# Side-chain substitutions in a minibinder against a SiaC family protein

The target is a bacterial SiaC family regulatory phosphoprotein domain-containing protein.

Target sequence: MAHLDIPQTASTPLISFDPEVKKLRISGESYPENSFAFYAPVLAWLKQYLQDNRQLTIAITITYMNSSSTKCMLDLLDIMEDAYGRSANVSITWYYDLENPRSFELAEEFCEEVSFPFEIAALNK

Starting binder sequence: SNLSEEEKKFNRQLALLDSLKPKYGAEAEAEIEYYRKKGVKDPEKKAAEVRSKYMRPVMQEYKAKAN

Modelled complex:
Amino acid sequence: MAHLDIPQTASTPLISFDPEVKKLRISGESYPENSFAFYAPVLAWLKQYLQDNRQLTIAITITYMNSSSTKCMLDLLDIMEDAYGRSANVSITWYYDLENPRSFELAEEFCEEVSFPFEIAALNK
Amino acid sequence: SNLSEEEKKFNRQLALLDSLKPKYGAEAEAEIEYYRKKGVKDPEKKAAEVRSKYMRPVMQEYKAKAN
Repeated sequence: MAHLDIPQTASTPLISFDPEVKKLRISGESYPENSFAFYAPVLAWLKQYLQDNRQLTIAITITYMNSSSTKCMLDLLDIMEDAYGRSANVSITWYYDLENPRSFELAEEFCEEVSFPFEIAALNK
Repeated sequence: SNLSEEEKKFNRQLALLDSLKPKYGAEAEAEIEYYRKKGVKDPEKKAAEVRSKYMRPVMQEYKAKAN
């Protein structure tokens, strides 16, 4: 039922849900020509998943986002915040590369906008 | 028009977000220039601190106006 598996491309991230550990992975770079269209099924999936499920971890490894992808990420964070307000066990772990200061800056900008657990961790590989 | 009402709302909200960054960016750069004229010890570190400080009102005003 709760299946989501979008393969990575040069301009769009991998988005893959693992139901065994209730973890959504988002990995890569994000500058699709139409961010609304690319993320619409992801946001719809997330809304539906959090109506039926009370646990989700999102693991993010994003090295670049264009402005429209940033807007989609803010919408994703709002969905997570709403679920957290309904006592769902939701969290984000954002991995950054020490050699890429933009990824760390993205994570910090987003982290300040949420009240649910948001960890920023260095990528060791 | 091929755009749904949801996509039109997305485009309006994106335009709002994009308009707020330069507004608060100008305030950040003015404060950074003040510190440069004042001769602070590490001006690039101060600039980074000021820019980070100004991202909060960008997001606050966006959230207040986006709905």

All structures here are generated by a model, and every effect on binding is predicted from them rather than measured.

## The helix 2 contact with target E109

The first candidate carries M55G, which replaces a binder methionine resting against target E109. It comes out far behind the starting design in the prediction. The model finds no reliable placement for it, so new contacts cannot be assigned. Glycine removes the side chain and also tends to destabilize helices, and either effect could be responsible.

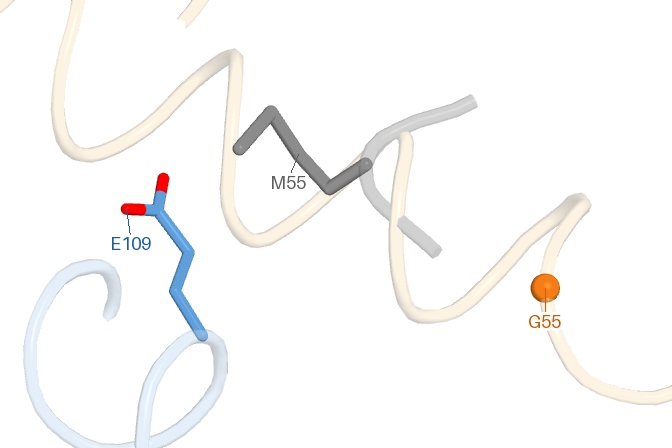
M55G is overlaid on the starting pose beside target E109, with the old side chain in gray, the new one in orange and the target in blue. Throughout, dashed lines are the polar contacts of just the one model drawn; some don't hold up in repeat predictions, and the text doesn't count them.

## Helix 1 and the surface around target F36 and S68

E7P/L14D alters binder E7, which lies against target F36, and binder L14, which covers target S67 and S68. The pair is expected to reduce affinity greatly, and no dependable complex emerges. Proline may disrupt helix 1, while aspartate brings a charge into a packed site, but their contributions cannot be separated.

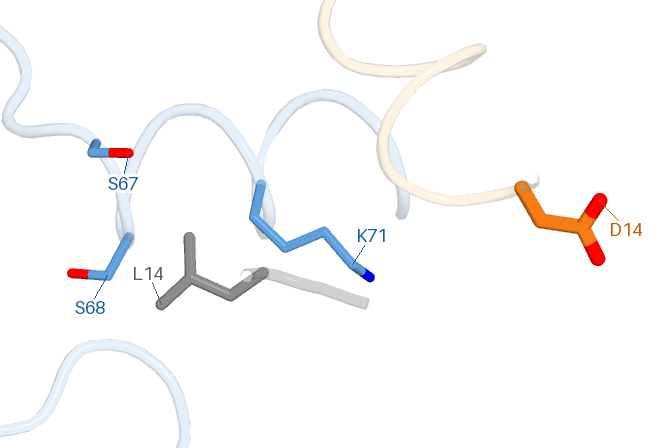
L14D is superimposed on the starting pose near target S67, S68 and K71.

Binder F10 sits against target F36, K71 and C72, and F10M exchanges its ring for a flexible chain. The predicted effect is strongly negative, with the binding mode left uncertain. Since methionine is also nonpolar, hydrophobicity alone seems insufficient here.

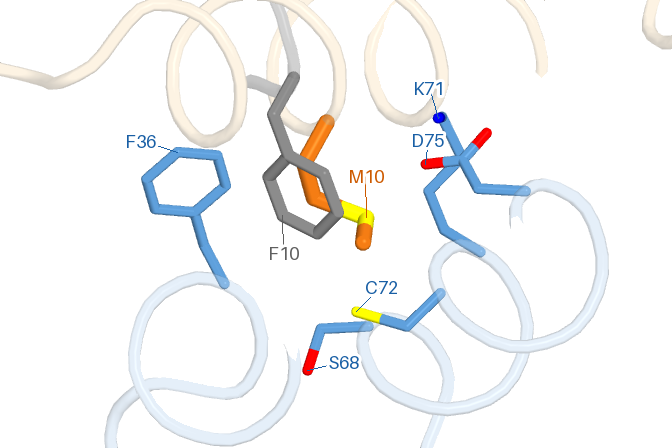
F10M is overlaid on the starting pose among target F36, S68, K71, C72 and D75.

F10L offers the same target residues a branched aliphatic side chain. This candidate is predicted to bind far more weakly and cannot be placed with confidence. Leucine probably lacks the reach and flat face that let phenylalanine fit beside target F36.

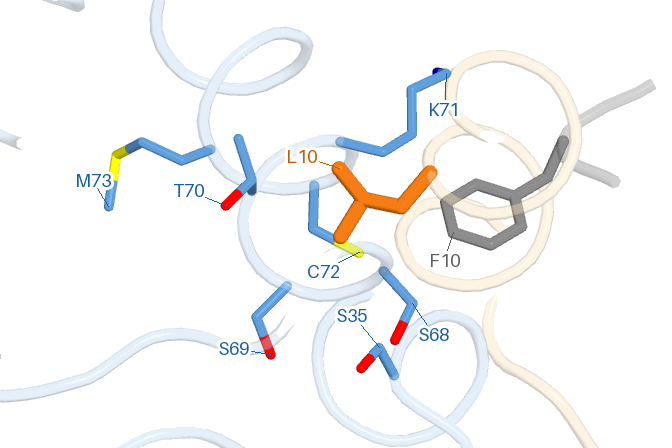
F10L is shown on the starting pose with target residues including S35, S68, K71 and C72.

## The middle of helix 2

S52L replaces a binder serine that has no consistent contact with the target. It comes out far ahead in the prediction and becomes the incumbent, the design on which further substitutions are made. Binder L52 lies against target E108, E109 and E112. Nearby, binder A48 meets target E105, and binder R51 forms a salt bridge with that glutamate, although it also approaches the like charge of target R102. Glutamates have nonpolar methylene groups below their charged tips, and leucine plausibly uses these to extend the interface along an acidic helix.

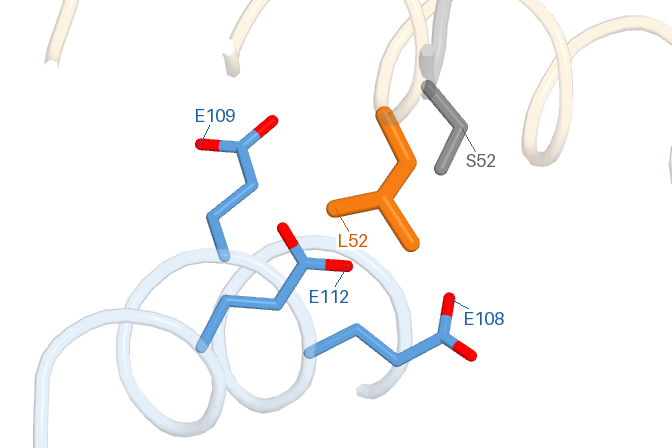
S52L is shown with target E108, E109 and E112.

The next candidate, P57K, changes a binder proline that likewise has no regular partner on the target. Predicted affinity is essentially unchanged, and the substitution is not retained. The lysine also stays clear of the target, so any benefit to the helix or to overall charge does not register in this setting.

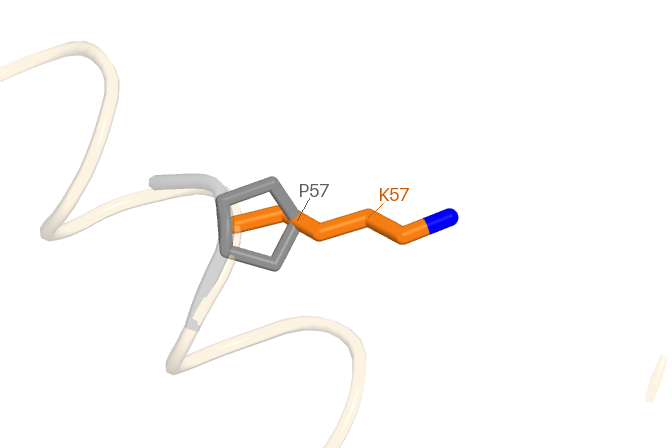
P57K is shown with no target residue near enough to draw.

## Aromatic contacts and salt bridges across both helices

F10S puts a small polar group in place of the binder ring that touches target F36, K71 and C72. A large loss of affinity is predicted, and the model settles on no convincing arrangement. Together with the methionine and leucine results, this suggests that the site depends on the size and shape of phenylalanine.

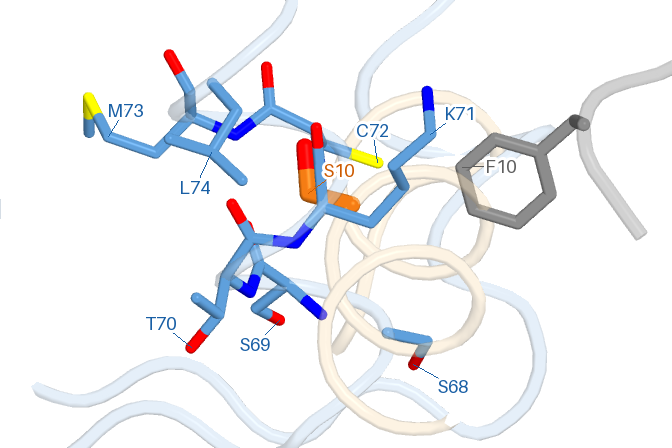
F10S is overlaid on the incumbent's pose beside target residues S68 through L74.

E7F/A48N/R56Y changes the binder residues that touch target F36, rest against target E105 and form a salt bridge with target E112, respectively. The combination falls far behind the incumbent in the prediction. No trustworthy structure is available to explain why. Loss of the charge pair is a possible cause, as is crowding by the larger side chains at positions 7 and 48.

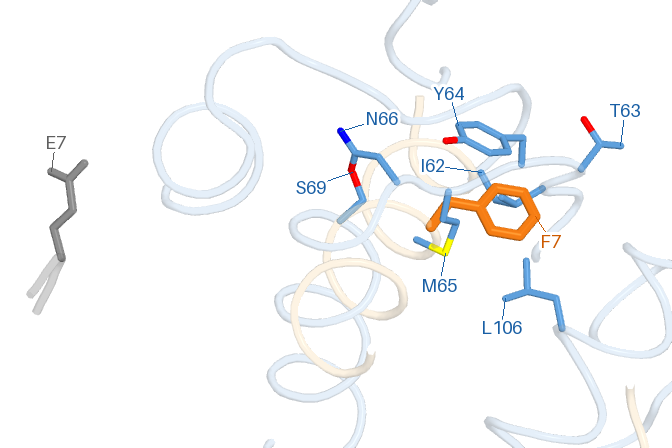
E7F is superimposed on the incumbent's pose, with target residues including Y64, M65, N66 and S69.

In the incumbent, binder R56 and K63 pair with target E112 and E113, while binder Y62 leans on target K71. R56H/Y62T/K63I replaces all three, and its predicted effect is strongly negative. The bound geometry is unresolved, but giving up positive charges opposite glutamates while shrinking an aromatic residue could reasonably loosen this end of helix 2.

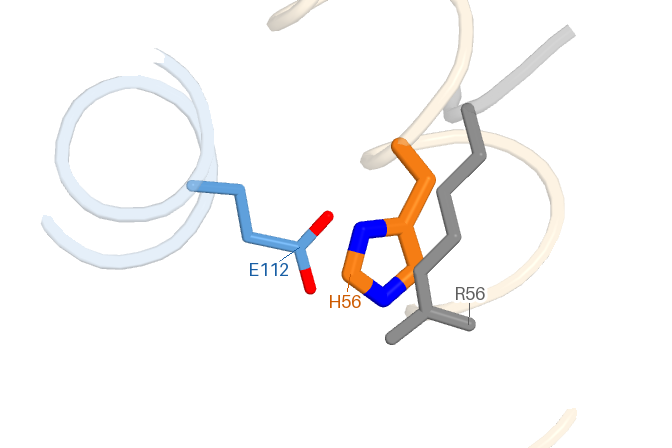
R56H is overlaid on the incumbent's pose next to target E112.

F10W/L14F/R56A enlarges binder F10, at target F36, K71 and C72, and binder L14, at target S67 and S68, while removing the arginine paired with target E112. The candidate is predicted to bind much more weakly. Binder W10 keeps the old partners, adds target S68 and hydrogen bonds to target D75, and binder F14 additionally reaches target K71. However, binder A56 has no stable contact, binder D18 loses its hydrogen bond to target S67, and binder L52 leaves target E112. The larger rings may displace the binder, or the missing salt bridge may dominate. In either case, new local contacts need not improve the interface as a whole.

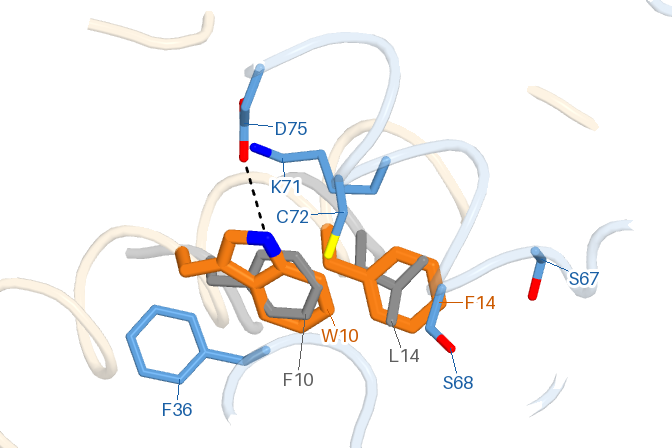
F10W and L14F are shown with target F36, S67, S68, K71, C72 and D75.

E6M/R56Y/K63Y replaces a binder glutamate that only grazes target F36, along with the basic residues paired with target E112 and E113. It is expected to reduce affinity sharply and yields no reliable complex. Tyrosine cannot reproduce either salt bridge, which is a plausible explanation, although a contribution from E6M cannot be excluded.

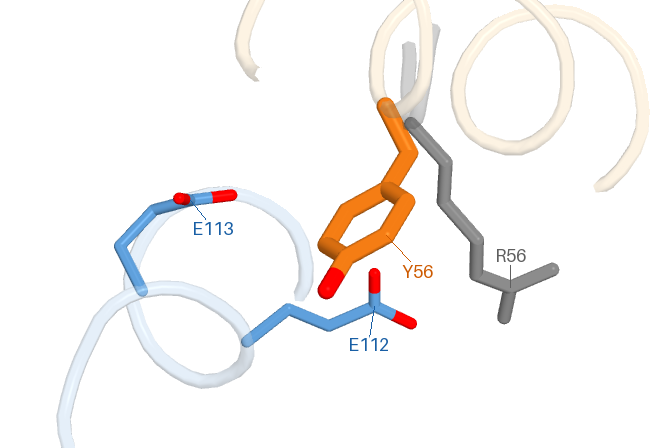
R56Y is superimposed on the incumbent's pose near target E112 and E113.

## The surface around target T70 and L74

Binder L17 makes glancing contact with target L74, and binder M59 lies against target L74 and E113. With L17F/M59H, the design comes out far behind in the prediction. Binder F17 now contacts target T70, K71 and L74, while H59 keeps the methionine's partners and hydrogen bonds to target E113. Binder F10 and K63 also gain target S35 and D78, respectively, but binder L14 loses target S67, and binder R51 moves away from target E105 and R102. A polar histidine may be costly to bury beside target L74, or the ring at position 17 may shift the helices.

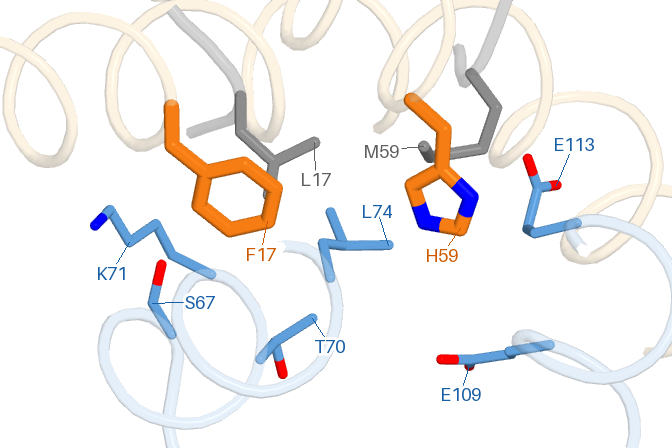
M59H and L17F are shown with target S67, T70, K71, L74, E109 and E113.

S19E/K21L/M59F changes the same methionine and two helix 1 residues that lack persistent target contacts. It is predicted to bind more tightly, and all three substitutions pass into the incumbent. Binder F59 retains target L74 and E113 and extends to T70, E109 and F110. Binder L21 reaches target S67, whereas E19 remains uninvolved. Binder L17 gains target T70, and binder Y62 touches target L74 and hydrogen bonds to target K71. Meanwhile, binder R51 loses its salt bridge to target E105 and its proximity to R102, and binder L52 loses target E112. A nonpolar ring filling the space between two target helices is an attractive explanation, but M59F is not tested alone.

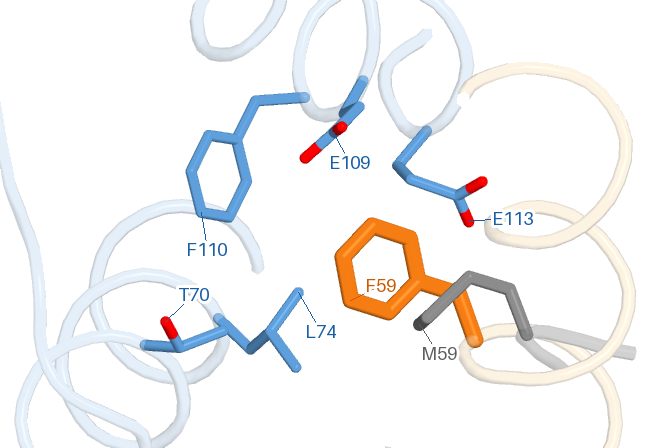
M59F is shown among target T70, L74, E109, F110 and E113.

## The acidic target helix and the interface margins

E7I/R51W/L52T affects binder E7 against target F36, binder R51 at the fringe of target E105, and binder L52 against target E108 and E109. The predicted effect is large and negative, and the binder's position becomes uncertain. Threonine is shorter than leucine and less suited to a helix, so it may undo the benefit of S52L, though the other substitutions could also matter.

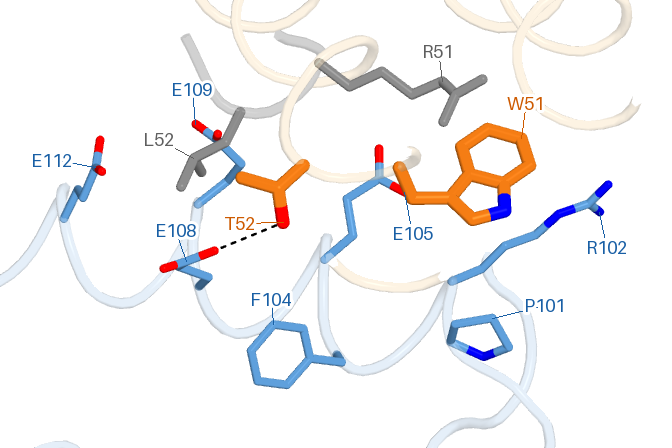
L52T and R51W are shown with target residues including R102, E105, E108, E109 and E112.

D18N neutralizes the binder aspartate that hydrogen bonds to target S67. The candidate is about level in the prediction, so the incumbent keeps D18. Asparagine preserves the hydrogen bond, and binder L52 regains target E112. The interaction with the serine apparently does not require a negative charge.

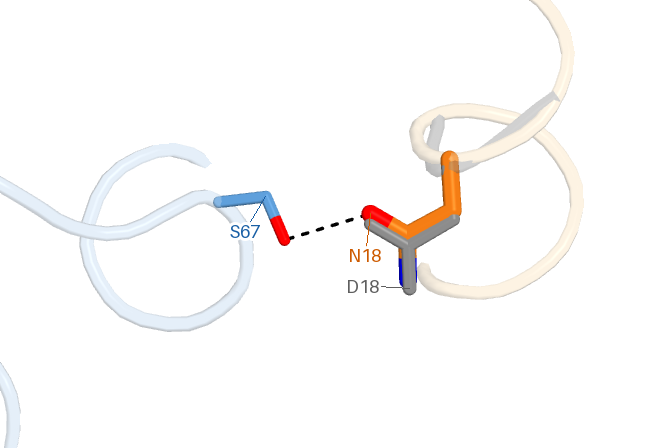
D18N is shown beside target S67.

P22K/P57K replaces two binder prolines, neither in sustained contact with the target. The pair is expected to enhance affinity and is carried forward. Neither lysine engages the target directly, yet binder R51 recovers its salt bridge with target E105, and binder L52 again touches target E112. More regular helices, or added positive charge near an acidic surface, could account for this. The neutral result for P57K on an earlier incumbent points toward P22K or the combination, without deciding between them.

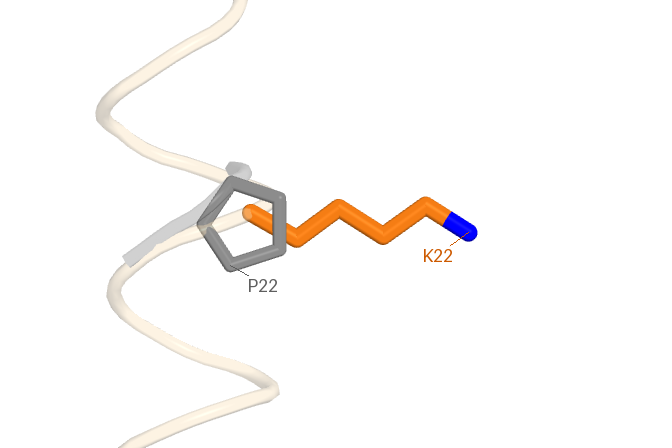
P22K is shown with no target residue within drawing distance.

R51K/F59W alters the binder arginine paired with target E105 and the ring seated among target T70, L74, E109, F110 and E113. This candidate is predicted to bind more weakly. Binder W59 keeps those neighbors and adds a hydrogen bond to the backbone of target E109, but binder K51 scarcely reaches target E105. Binder L52 loses target E112, and binder K63 gains a salt bridge with target D78 while losing its hydrogen bond to the E113 backbone. Lysine may be too short, or tryptophan too bulky to leave adjacent contacts intact.

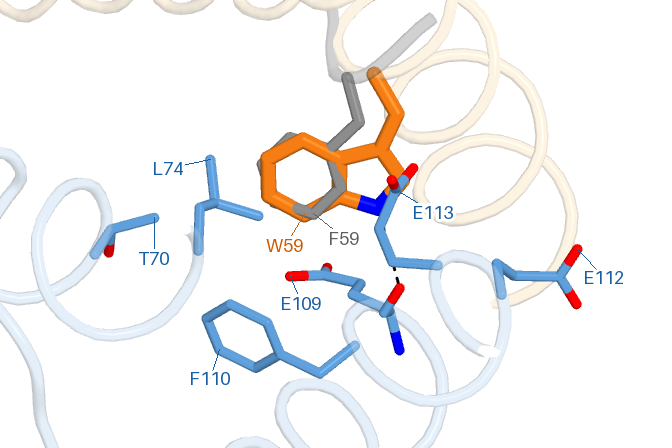
F59W is shown with target T70, L74, E109, F110, E112 and E113.

E6I replaces the binder glutamate that lightly brushes target F36. It comes out far behind in the prediction, with no well-defined complex. So marginal a contact does not explain the size of the effect, which might instead reflect a change in the stability of helix 1.

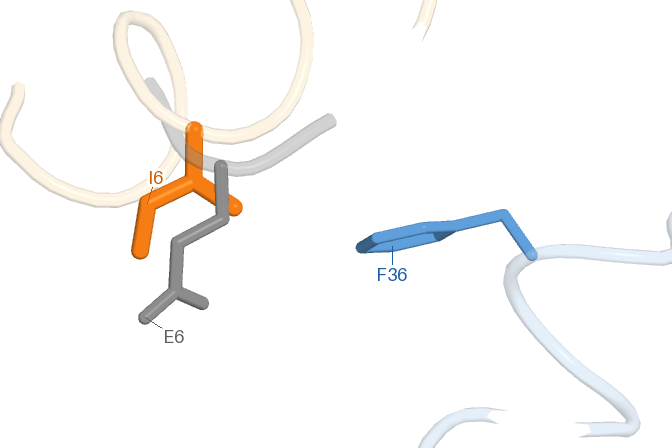
E6I is overlaid on the incumbent's pose near target F36.

## The interface as a whole

The best design overall carries S19E/K21L/P22K/S52L/P57K/M59F. It is predicted to bind far more tightly than the starting design, and its interface is modelled with confidence.

Final binder sequence: SNLSEEEKKFNRQLALLDELLKKYGAEAEAEIEYYRKKGVKDPEKKAAEVRLKYMRKVFQEYKAKAN

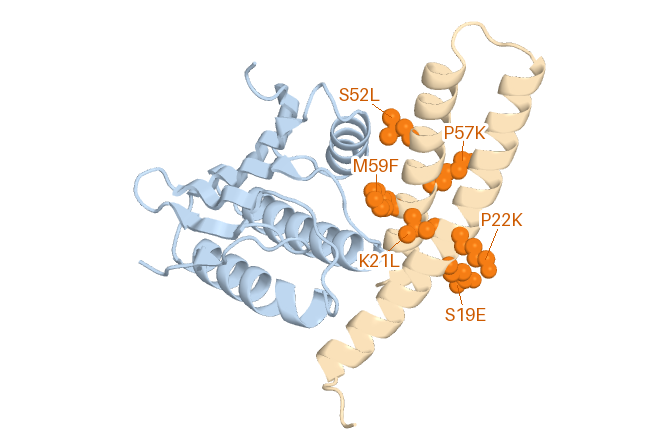
The final complex is shown with the target in pale blue, the binder in pale orange and the side chains that differ from the start as orange spheres.

On binder helix 1, the predictions favor phenylalanine at position 10, against target F36, K71 and C72, over methionine, leucine or serine. Around it, the best design keeps leucines at 14 and 17 over target S67, S68, T70 and K71, and glutamate at 7 against target F36. Binder Q13 hydrogen bonds to target K71, and either aspartate or asparagine at 18 serves target S67.

On helix 2, they favor nonpolar side chains interspersed with positive charges. Leucine at 52, against the target's glutamates, is the clearest single gain. Binder M55 covers target E109, while binder F59 and Y62 meet the surface around target L74. Binder R51, R56 and K63 pair with target E105, E112 and E113, respectively. Support for these charges, for the rings at 59 and 62, and for lysines in place of prolines at 22 and 57 comes only from combined substitutions.

The predictions argue against smaller residues at binder position 10, glycine at 55 and isoleucine at 6. They also disfavor combinations that remove the salt bridge to target E112, or that introduce tryptophan at 10 or 59, even when the larger ring brings a new hydrogen bond.